Researcher: The target is a DUF3168 domain-containing protein from unclassified Acidithiobacillales, possibly just one domain of it: MTLEEAIRGVLIASGAVGVRIEQRINPVGEAVDRELPAIVYERISGPHDYTSDGDAGHYVVRLQLTCLADNYDDAVGLALMVKTVLTSYVGQVENITIQHIAIDNELDLPIGRADNEQSMAFGRVLDIIVWHT

The starting minibinder is: SLSPKERRRRAIAYTVSLMLLVIRALQARGASRAVQERGAQFVADRYFGRDPDDFSQADVERLADQVLQ

The predicted pose of the binder on its target:
């Protein structure tokens, strides 16, 4: 099980997030039907990203979660629920023990509409850092 | 062929992916949050629905540089 899959499971199992998005948490690069609201994710690398593989097996991972919705308030509300669920979570998912999650960055995506549709799409991006074993 | 609903979802997914590539390039350049959001708007205005696989890393870097101008 990857850390991304563990984070997906925590969000799906949460009452606040799971009710809104059901199973609609997917990797950003997958060709899937993205009914809204939904979350897309990606493991990100940066100049200071690293993992430690010692006897204790401690890892530090950066993930990017993008909360998508049909309107601004829903995108912001979903992002708030995600932050609340993740920053309060410490626990074990199968073989992964999540020790701490912090929000590193947060910004808006004004995605827009396709094909002259009246509906809009909005995103709120969360960069998170996860400490786990 | 794709239905109108499927085309919309693909266009949104493509746009998000390209936005995130440009945002990452802007972050590497030390851009502020406000500039990163301007980068997302720049992509939405000019490149909505464009397949990110059509953009090389050099193309993404060029887009980030345009946002900074």
């Amino acid at each position: 099980m990857t850390l991304e899959e563990a984070i997906r499971g925590v969000l799906i199992a949460s009452g606040a997030v799971g009710v809104r998005i059901e199973q609609r948490i997917n990797p950003v690069g997958e060709a899937v039907d993205r009914e809204l609201p939904a979350i897309v994710y990606e493991r990100i690398s940066g100049p200071h990203d690293y993992t430690s593989d010692g006897d204790a097996g401690h890892y530090v991972v950066r993930l990017q979660l993008t909360c998508l919705a049909d309107n601004y308030d829903d995108a912001v509300g979903l992002a708030l629920m995600v932050k609340t669920v993740l920053t309060s979570y410490v626990g074990q998912v199968e073989n992964i023990t999540i020790q701490h999650i912090a929000i590193d960055n947060e910004l808006d995506l004004p995605i827009g509409r396709a094909d002259n549709e009246q509906s809009m799409a909005f995103g709120r991006v969360l960069d998170i850092i996860v400490w786990h074993t | 062929s794709l239905s109108p609903k499927e085309r919309r979802r693909r266009a949104i997914a493509y746009t998000v992916s390209l936005m995130l590539l440009v945002i990452r390039a802007l972050q590497a350049r030390g851009a502020s949050r406000a500039v990163q959001e301007r980068g997302a708007q720049f992509v939405a205005d000019r490149y909505f629905g464009r397949d990110p696989d059509d953009f090389s890393q050099a193309d993404v870097e060029r887009l980030a540089d345009q946002v900074l101008q």

Modeller: All the structures and binding outcomes here are computed, not measured.

Researcher: Is the binder worse after Ile23Arg?

Modeller: Yes, it is predicted to bind far worse. Ile23, on the binder's first helix, packs against the target's Leu107. The mutant has no reliable pose, but a long, charged side chain probably suits that hydrophobic contact poorly.

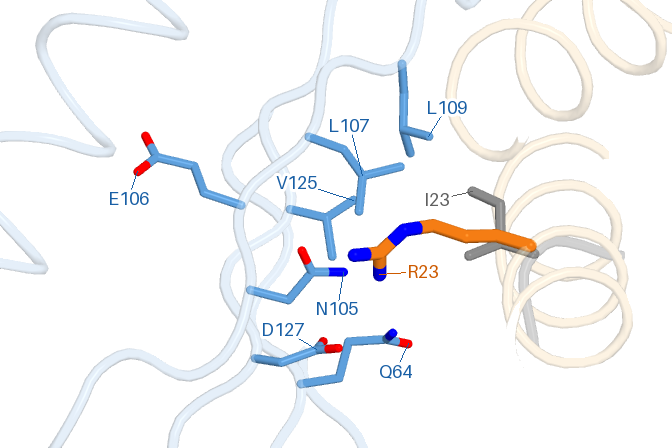
Ile23Arg laid onto the earlier pose near the target's Leu107, with the old side chain gray, the new one orange and target residues blue. These views use one predicted model apiece and draw its polar contacts as dashes; the description keeps to bonds found in a majority of the models.

Researcher: Does Leu20Val damage the interface?

Modeller: Yes, predicted binding suffers badly. Leu20, also on the first helix, rests against the target's Gln64 and Val125. The mutant's placement is uncertain; valine may be too short to reach them, and it is less favorable in helices.

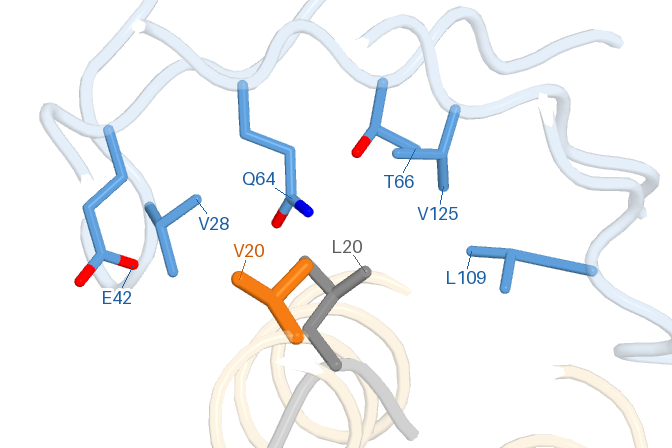
Leu20Val with the target's Gln64 and Val125.

Researcher: How does Arg8Leu fare?

Modeller: Worse, in the prediction. Arg8, early in the first helix, forms a salt bridge with the target's Asp70 and a hydrogen bond to Ser119. Leucine can make neither and only grazes the target's Gln118 and Ser119. This site seems to need a long, polar side chain.

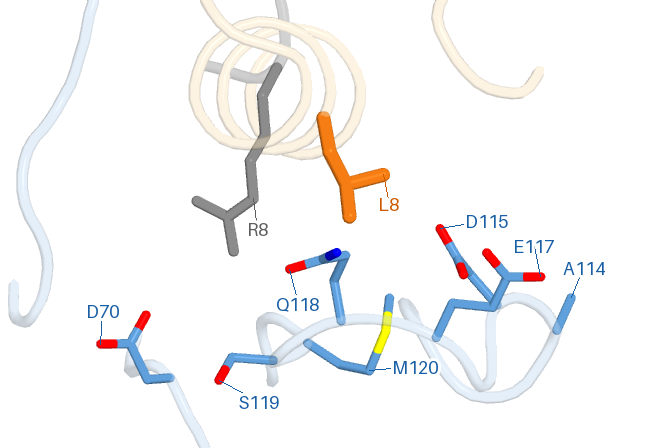
Arg8Leu near the target's Asp70, Gln118 and Ser119.

Researcher: Is binding lower or higher after Arg24Asn?

Modeller: Higher, as modelled, so this becomes the current lead. Asparagine gives up arginine's salt bridge to the target's Glu42 but keeps the hydrogen bond to Gln64. The binder's Val16, Leu20 and Gln27 gain contacts with the target's Leu68, Val28 and Arg62, respectively. Perhaps the shorter side chain lets the first helix settle better.

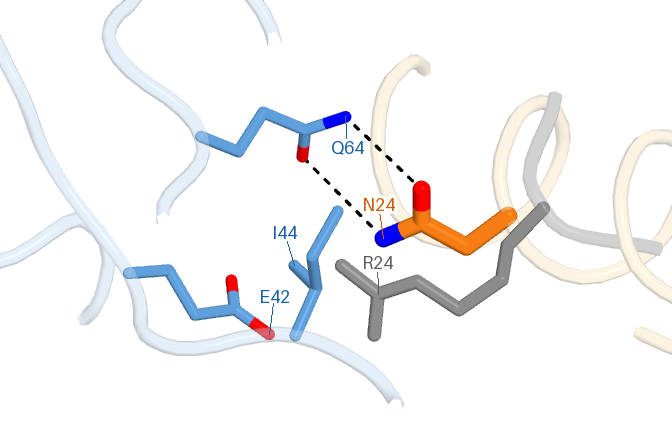
Arg24Asn beside the target's Glu42 and Gln64.

Researcher: Up, down or flat after Arg9Asn/Met19Tyr?

Modeller: Predicted binding is sharply down. In the current lead, Arg9 lies against the target's Arg34, and Met19 against Leu109 and Ile111. Asparagine shortens one side chain and tyrosine puts a rigid ring in the other. With no dependable pose, I can't apportion the loss.

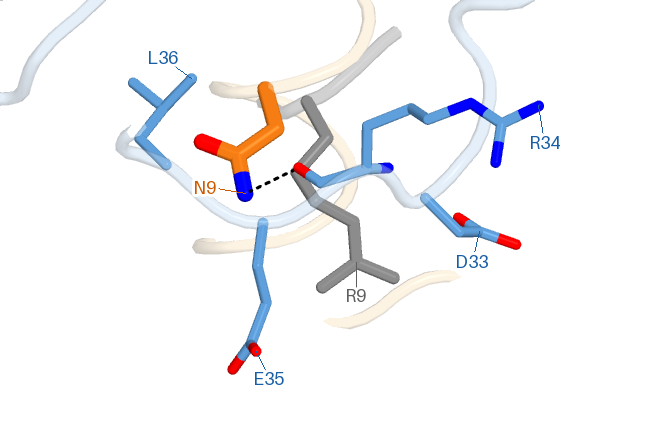
Arg9Asn, from Arg9Asn/Met19Tyr, near the target's Arg34 and Glu35.

Researcher: Does Ile12Met make a worse binder than the current lead?

Modeller: Yes, a much worse one by prediction. Ile12, in the first helix, packs against the target's Ala121. Methionine keeps that and adds Ile111, while the binder's Val16 loses the target's Leu68. Those changes hardly explain so large a drop, though flexible methionine may fit less snugly.

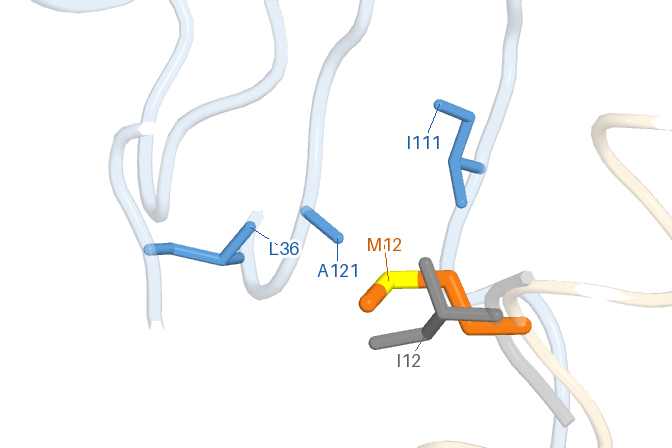
Ile12Met with the target's Ile111 and Ala121.

Researcher: Does Ser17Phe harm the interface?

Modeller: No, it is expected to benefit binding and joins the current lead. Serine only brushes the target's Val28, whereas phenylalanine packs against both Val28 and Gly29. The ring probably covers loop surface that serine is too small to reach from the first helix.

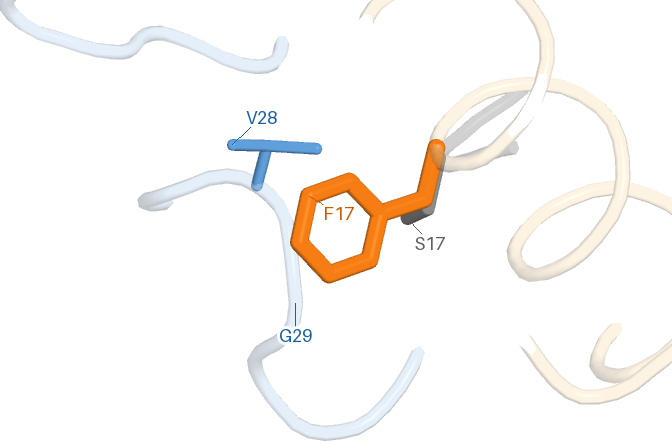
Ser17Phe beside the target's Val28 and Gly29.

Researcher: How does Glu6Phe/Arg9Phe compare with the current lead?

Modeller: About equally in the prediction, so it isn't kept. Glu6 has no consistent partner, while Phe6 meets the target's Val32 and Arg34. Arg9 lies against the target's Arg34 and Glu35; Phe9 spreads over Ala31, Asp33, Arg34, Leu36 and Ala38. The binder's Lys5 also gains a salt bridge to the target's Glu35. Extra contact with this largely polar loop apparently brings little net gain.

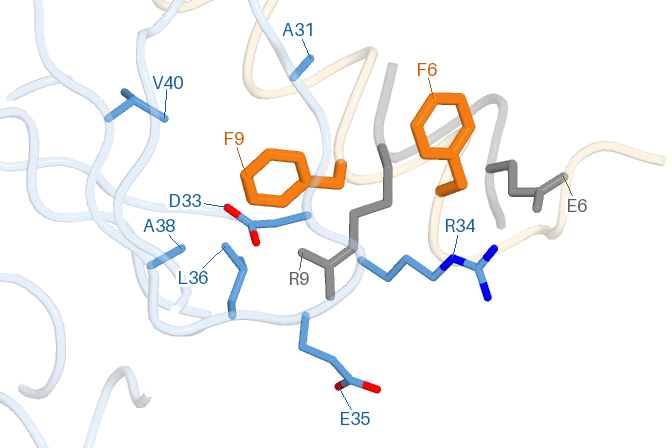
Glu6Phe/Arg9Phe near the target's Asp33, Arg34 and Leu36.

Researcher: Does Ile23His/Ala40Leu lower or raise binding?

Modeller: It lowers predicted binding greatly and leaves the pose uncertain. Ile23 packs against the target's Leu107, and Ala40, on the binder's second helix, against the target's Leu109. Histidine may be too polar or leucine too bulky; the pair doesn't tell us which matters.

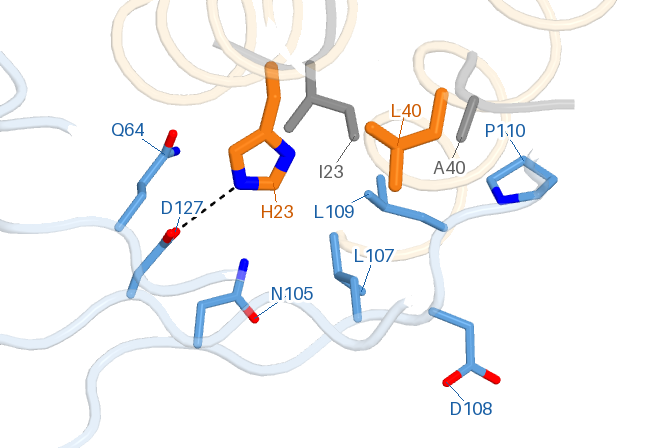
Ile23His/Ala40Leu near the target's Leu107 and Leu109.

Researcher: Up, down or flat for Glu37Arg?

Modeller: Down, as computed. Glu37, on the second helix, packs against the target's Leu107 and hydrogen-bonds to the backbone of Asp108, despite the nearby negative charge. Arginine forms a salt bridge with Asp108 but loses both original contacts, which seem to be worth more than matching the charges.

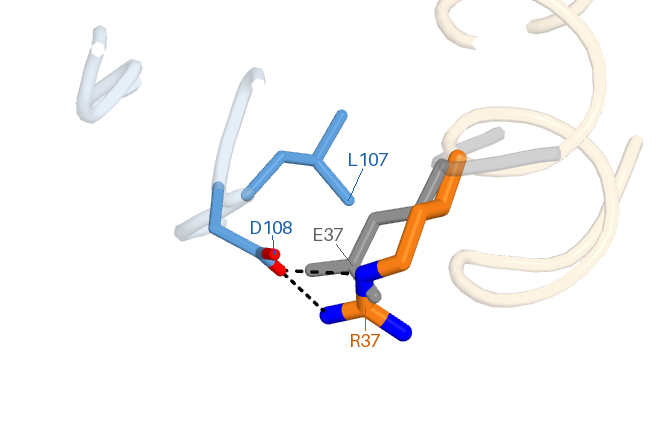
Glu37Arg with the target's Leu107 and Asp108.

Researcher: Is the binder worse with Ile12Met/Glu37Asp?

Modeller: Yes, it is predicted to be far worse, with no trustworthy pose. In the current lead, Ile12 contacts the target's Ile111 and Ala121. Aspartate may be too short for Glu37's backbone hydrogen bond, but Ile12Met is already very costly alone in an earlier lead, so aspartate's share is unknown.

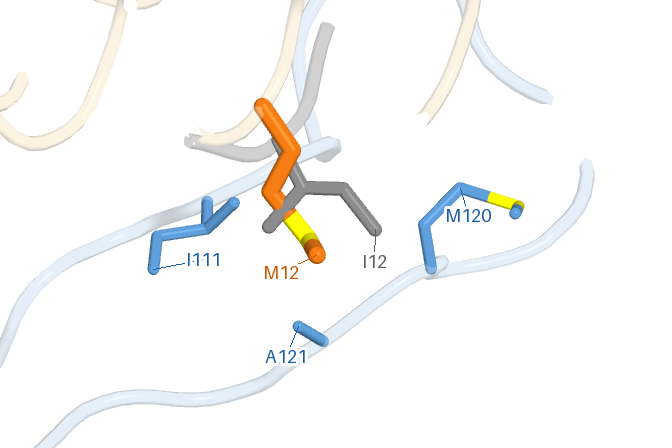
Ile12Met, from Ile12Met/Glu37Asp, near the target's Ile111 and Ala121.

Researcher: Does Met19Phe damage the interface?

Modeller: Yes, modelled binding suffers heavily. Met19 lies along the target's Leu109, Pro110 and Ile111. Phenylalanine loses Pro110 and the pose shifts: the binder gains contacts around the target's Arg34, but Phe17 leaves the target's Val28 and Gly29, and Leu20 leaves Val125. A rigid ring probably doesn't fit here, consistent with the mutant carrying Met19Tyr.

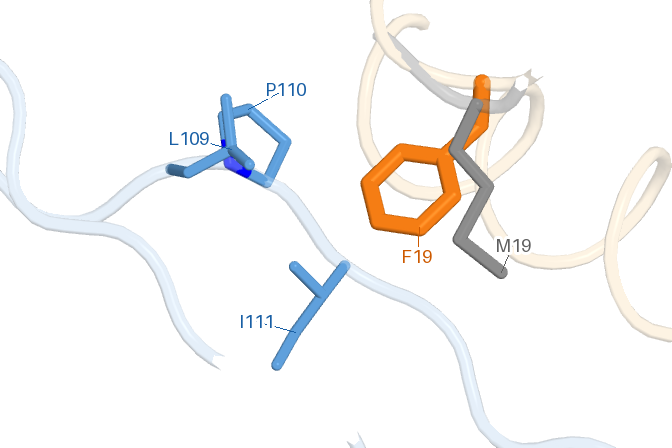
Met19Phe with the target's Leu109, Pro110 and Ile111, the old binder laid onto the new pose.

Researcher: How does Met19Gln/Phe48Tyr fare?

Modeller: Better, by prediction, and both substitutions enter the current lead. Glutamine, flexible like methionine, stays against the target's Leu109 and hydrogen-bonds to the backbone of Pro110. In a binder loop, Phe48 touches the target's Arg113, while tyrosine covers Ile111, Gly112 and Arg113. The binder's Val16 also picks up the target's Leu109. Either substitution, or both, could explain the gain.

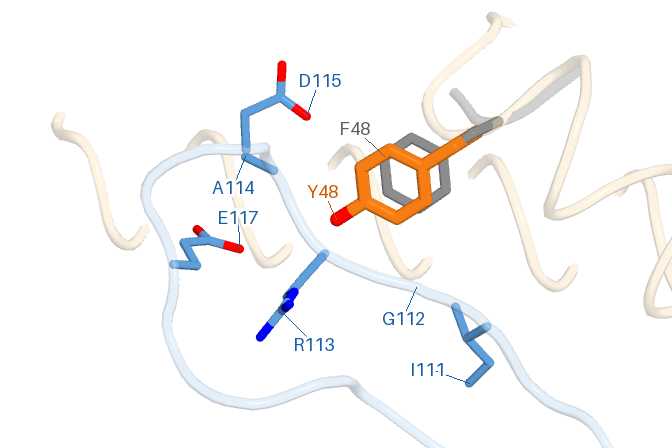
Phe48Tyr, from Met19Gln/Phe48Tyr, beside the target's Ile111, Gly112 and Arg113.

Researcher: Is binding lower or higher with Glu6Tyr?

Modeller: Neither; the prediction is essentially unchanged, so Glu6 stays. Tyrosine reaches the target's Val32 and Asp33, where glutamate makes no lasting contact. As with Phe6, a ring at this edge seems to add little.

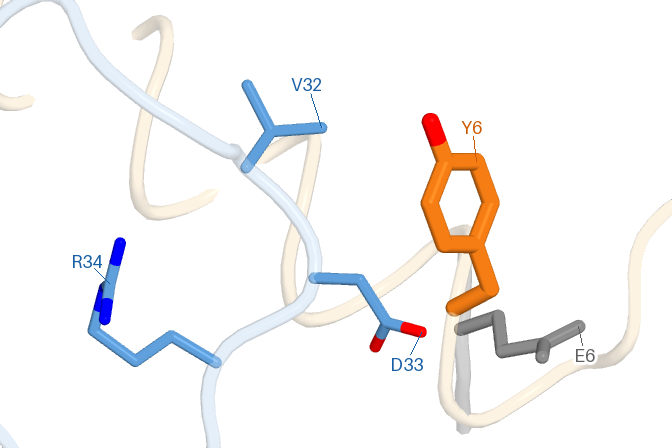
Glu6Tyr near the target's Val32 and Asp33.

Researcher: Up, down or flat after Val16Thr/Gln36Tyr?

Modeller: Far down, in the model. Val16 packs against the target's Leu68, Leu109 and Ile111, which threonine merely skims. On the second helix, Tyr36 keeps Gln36's contact with the target's Leu107 but loses its hydrogen bond to Asn105. The binder's Asn24 and Gln27 also lose hydrogen bonds to the target's Gln64 and Asp127. A hydroxyl in a hydrophobic patch is plausibly costly, but neither substitution is isolated.

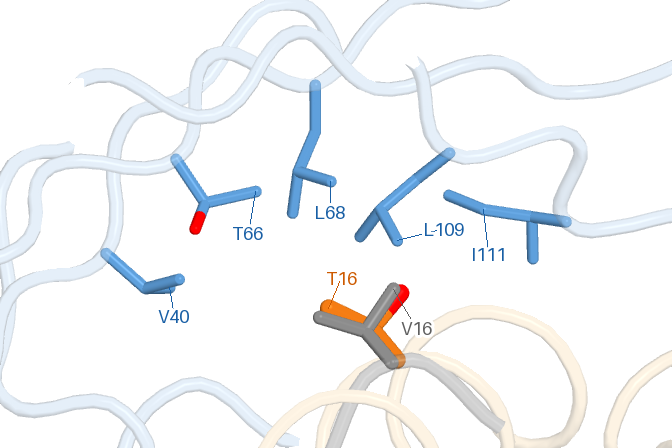
Val16Thr, from Val16Thr/Gln36Tyr, among the target's Leu68, Leu109 and Ile111.

Researcher: Is the binder worse than the current lead after Tyr48Arg?

Modeller: Yes, it is predicted to bind worse. Arginine hydrogen-bonds to the backbone of the target's Gly112 and still touches Arg113, but loses Ile111. The binder's Arg8 also loses its contacts with the target's Asp70, Glu117 and Ser119. An aromatic ring probably suits this stretch better than another positive charge beside Arg113.

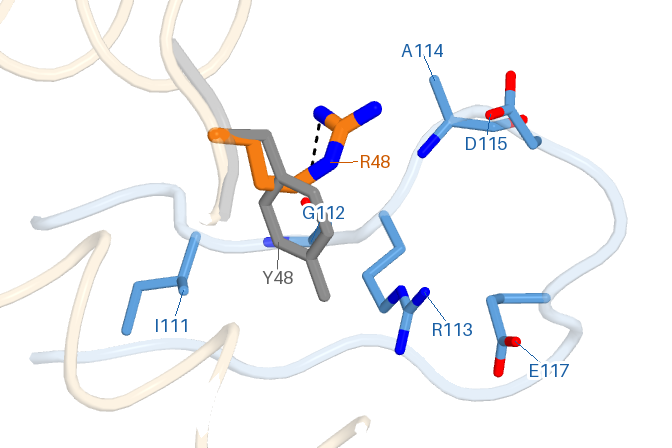
Tyr48Arg with the target's Ile111, Gly112 and Arg113.

Researcher: Which design is best overall?

Modeller: The one carrying Ser17Phe/Met19Gln/Arg24Asn/Phe48Tyr, predicted to bind far better than the start, with a confidently modelled interface: SLSPKERRRRAIAYTVFLQLLVINALQARGASRAVQERGAQFVADRYYGRDPDDFSQADVERLADQVLQ

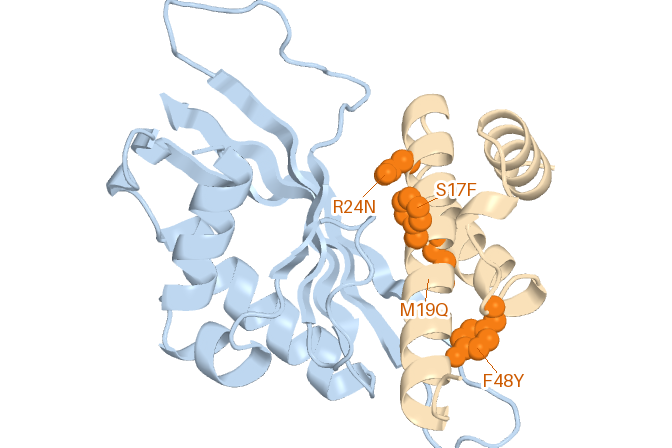
The final complex, target pale blue and binder pale orange, with side chains that differ from the start as orange spheres.

Researcher: What does this target want from a binder?

Modeller: The predictions favor hydrophobic side chains along the first helix: Ile12, Val16, Leu20 and Ile23 cover the target's Leu68, Leu107, Leu109, Ile111, Ala121 and Val125. The binder's Phe17 and Tyr48 supply rings for the target's Val28–Gly29 and Ile111–Arg113.

Around that core, they favor Arg8 pairing with the target's Asp70 and Glu117, a short Asn24 bonding to the target's Gln64, and Gln19 and Glu37 reaching the target's backbone. Gln27 and Gln36 contribute further hydrogen bonds.

They disfavor rings at binder position 19, methionine at 12, valine at 20, leucine at 8 and arginine at 23, 37 or 48. Aromatics at 6 and 9 bring no clear benefit, and a new salt bridge or extra contact is a poor trade if it disturbs the existing fit.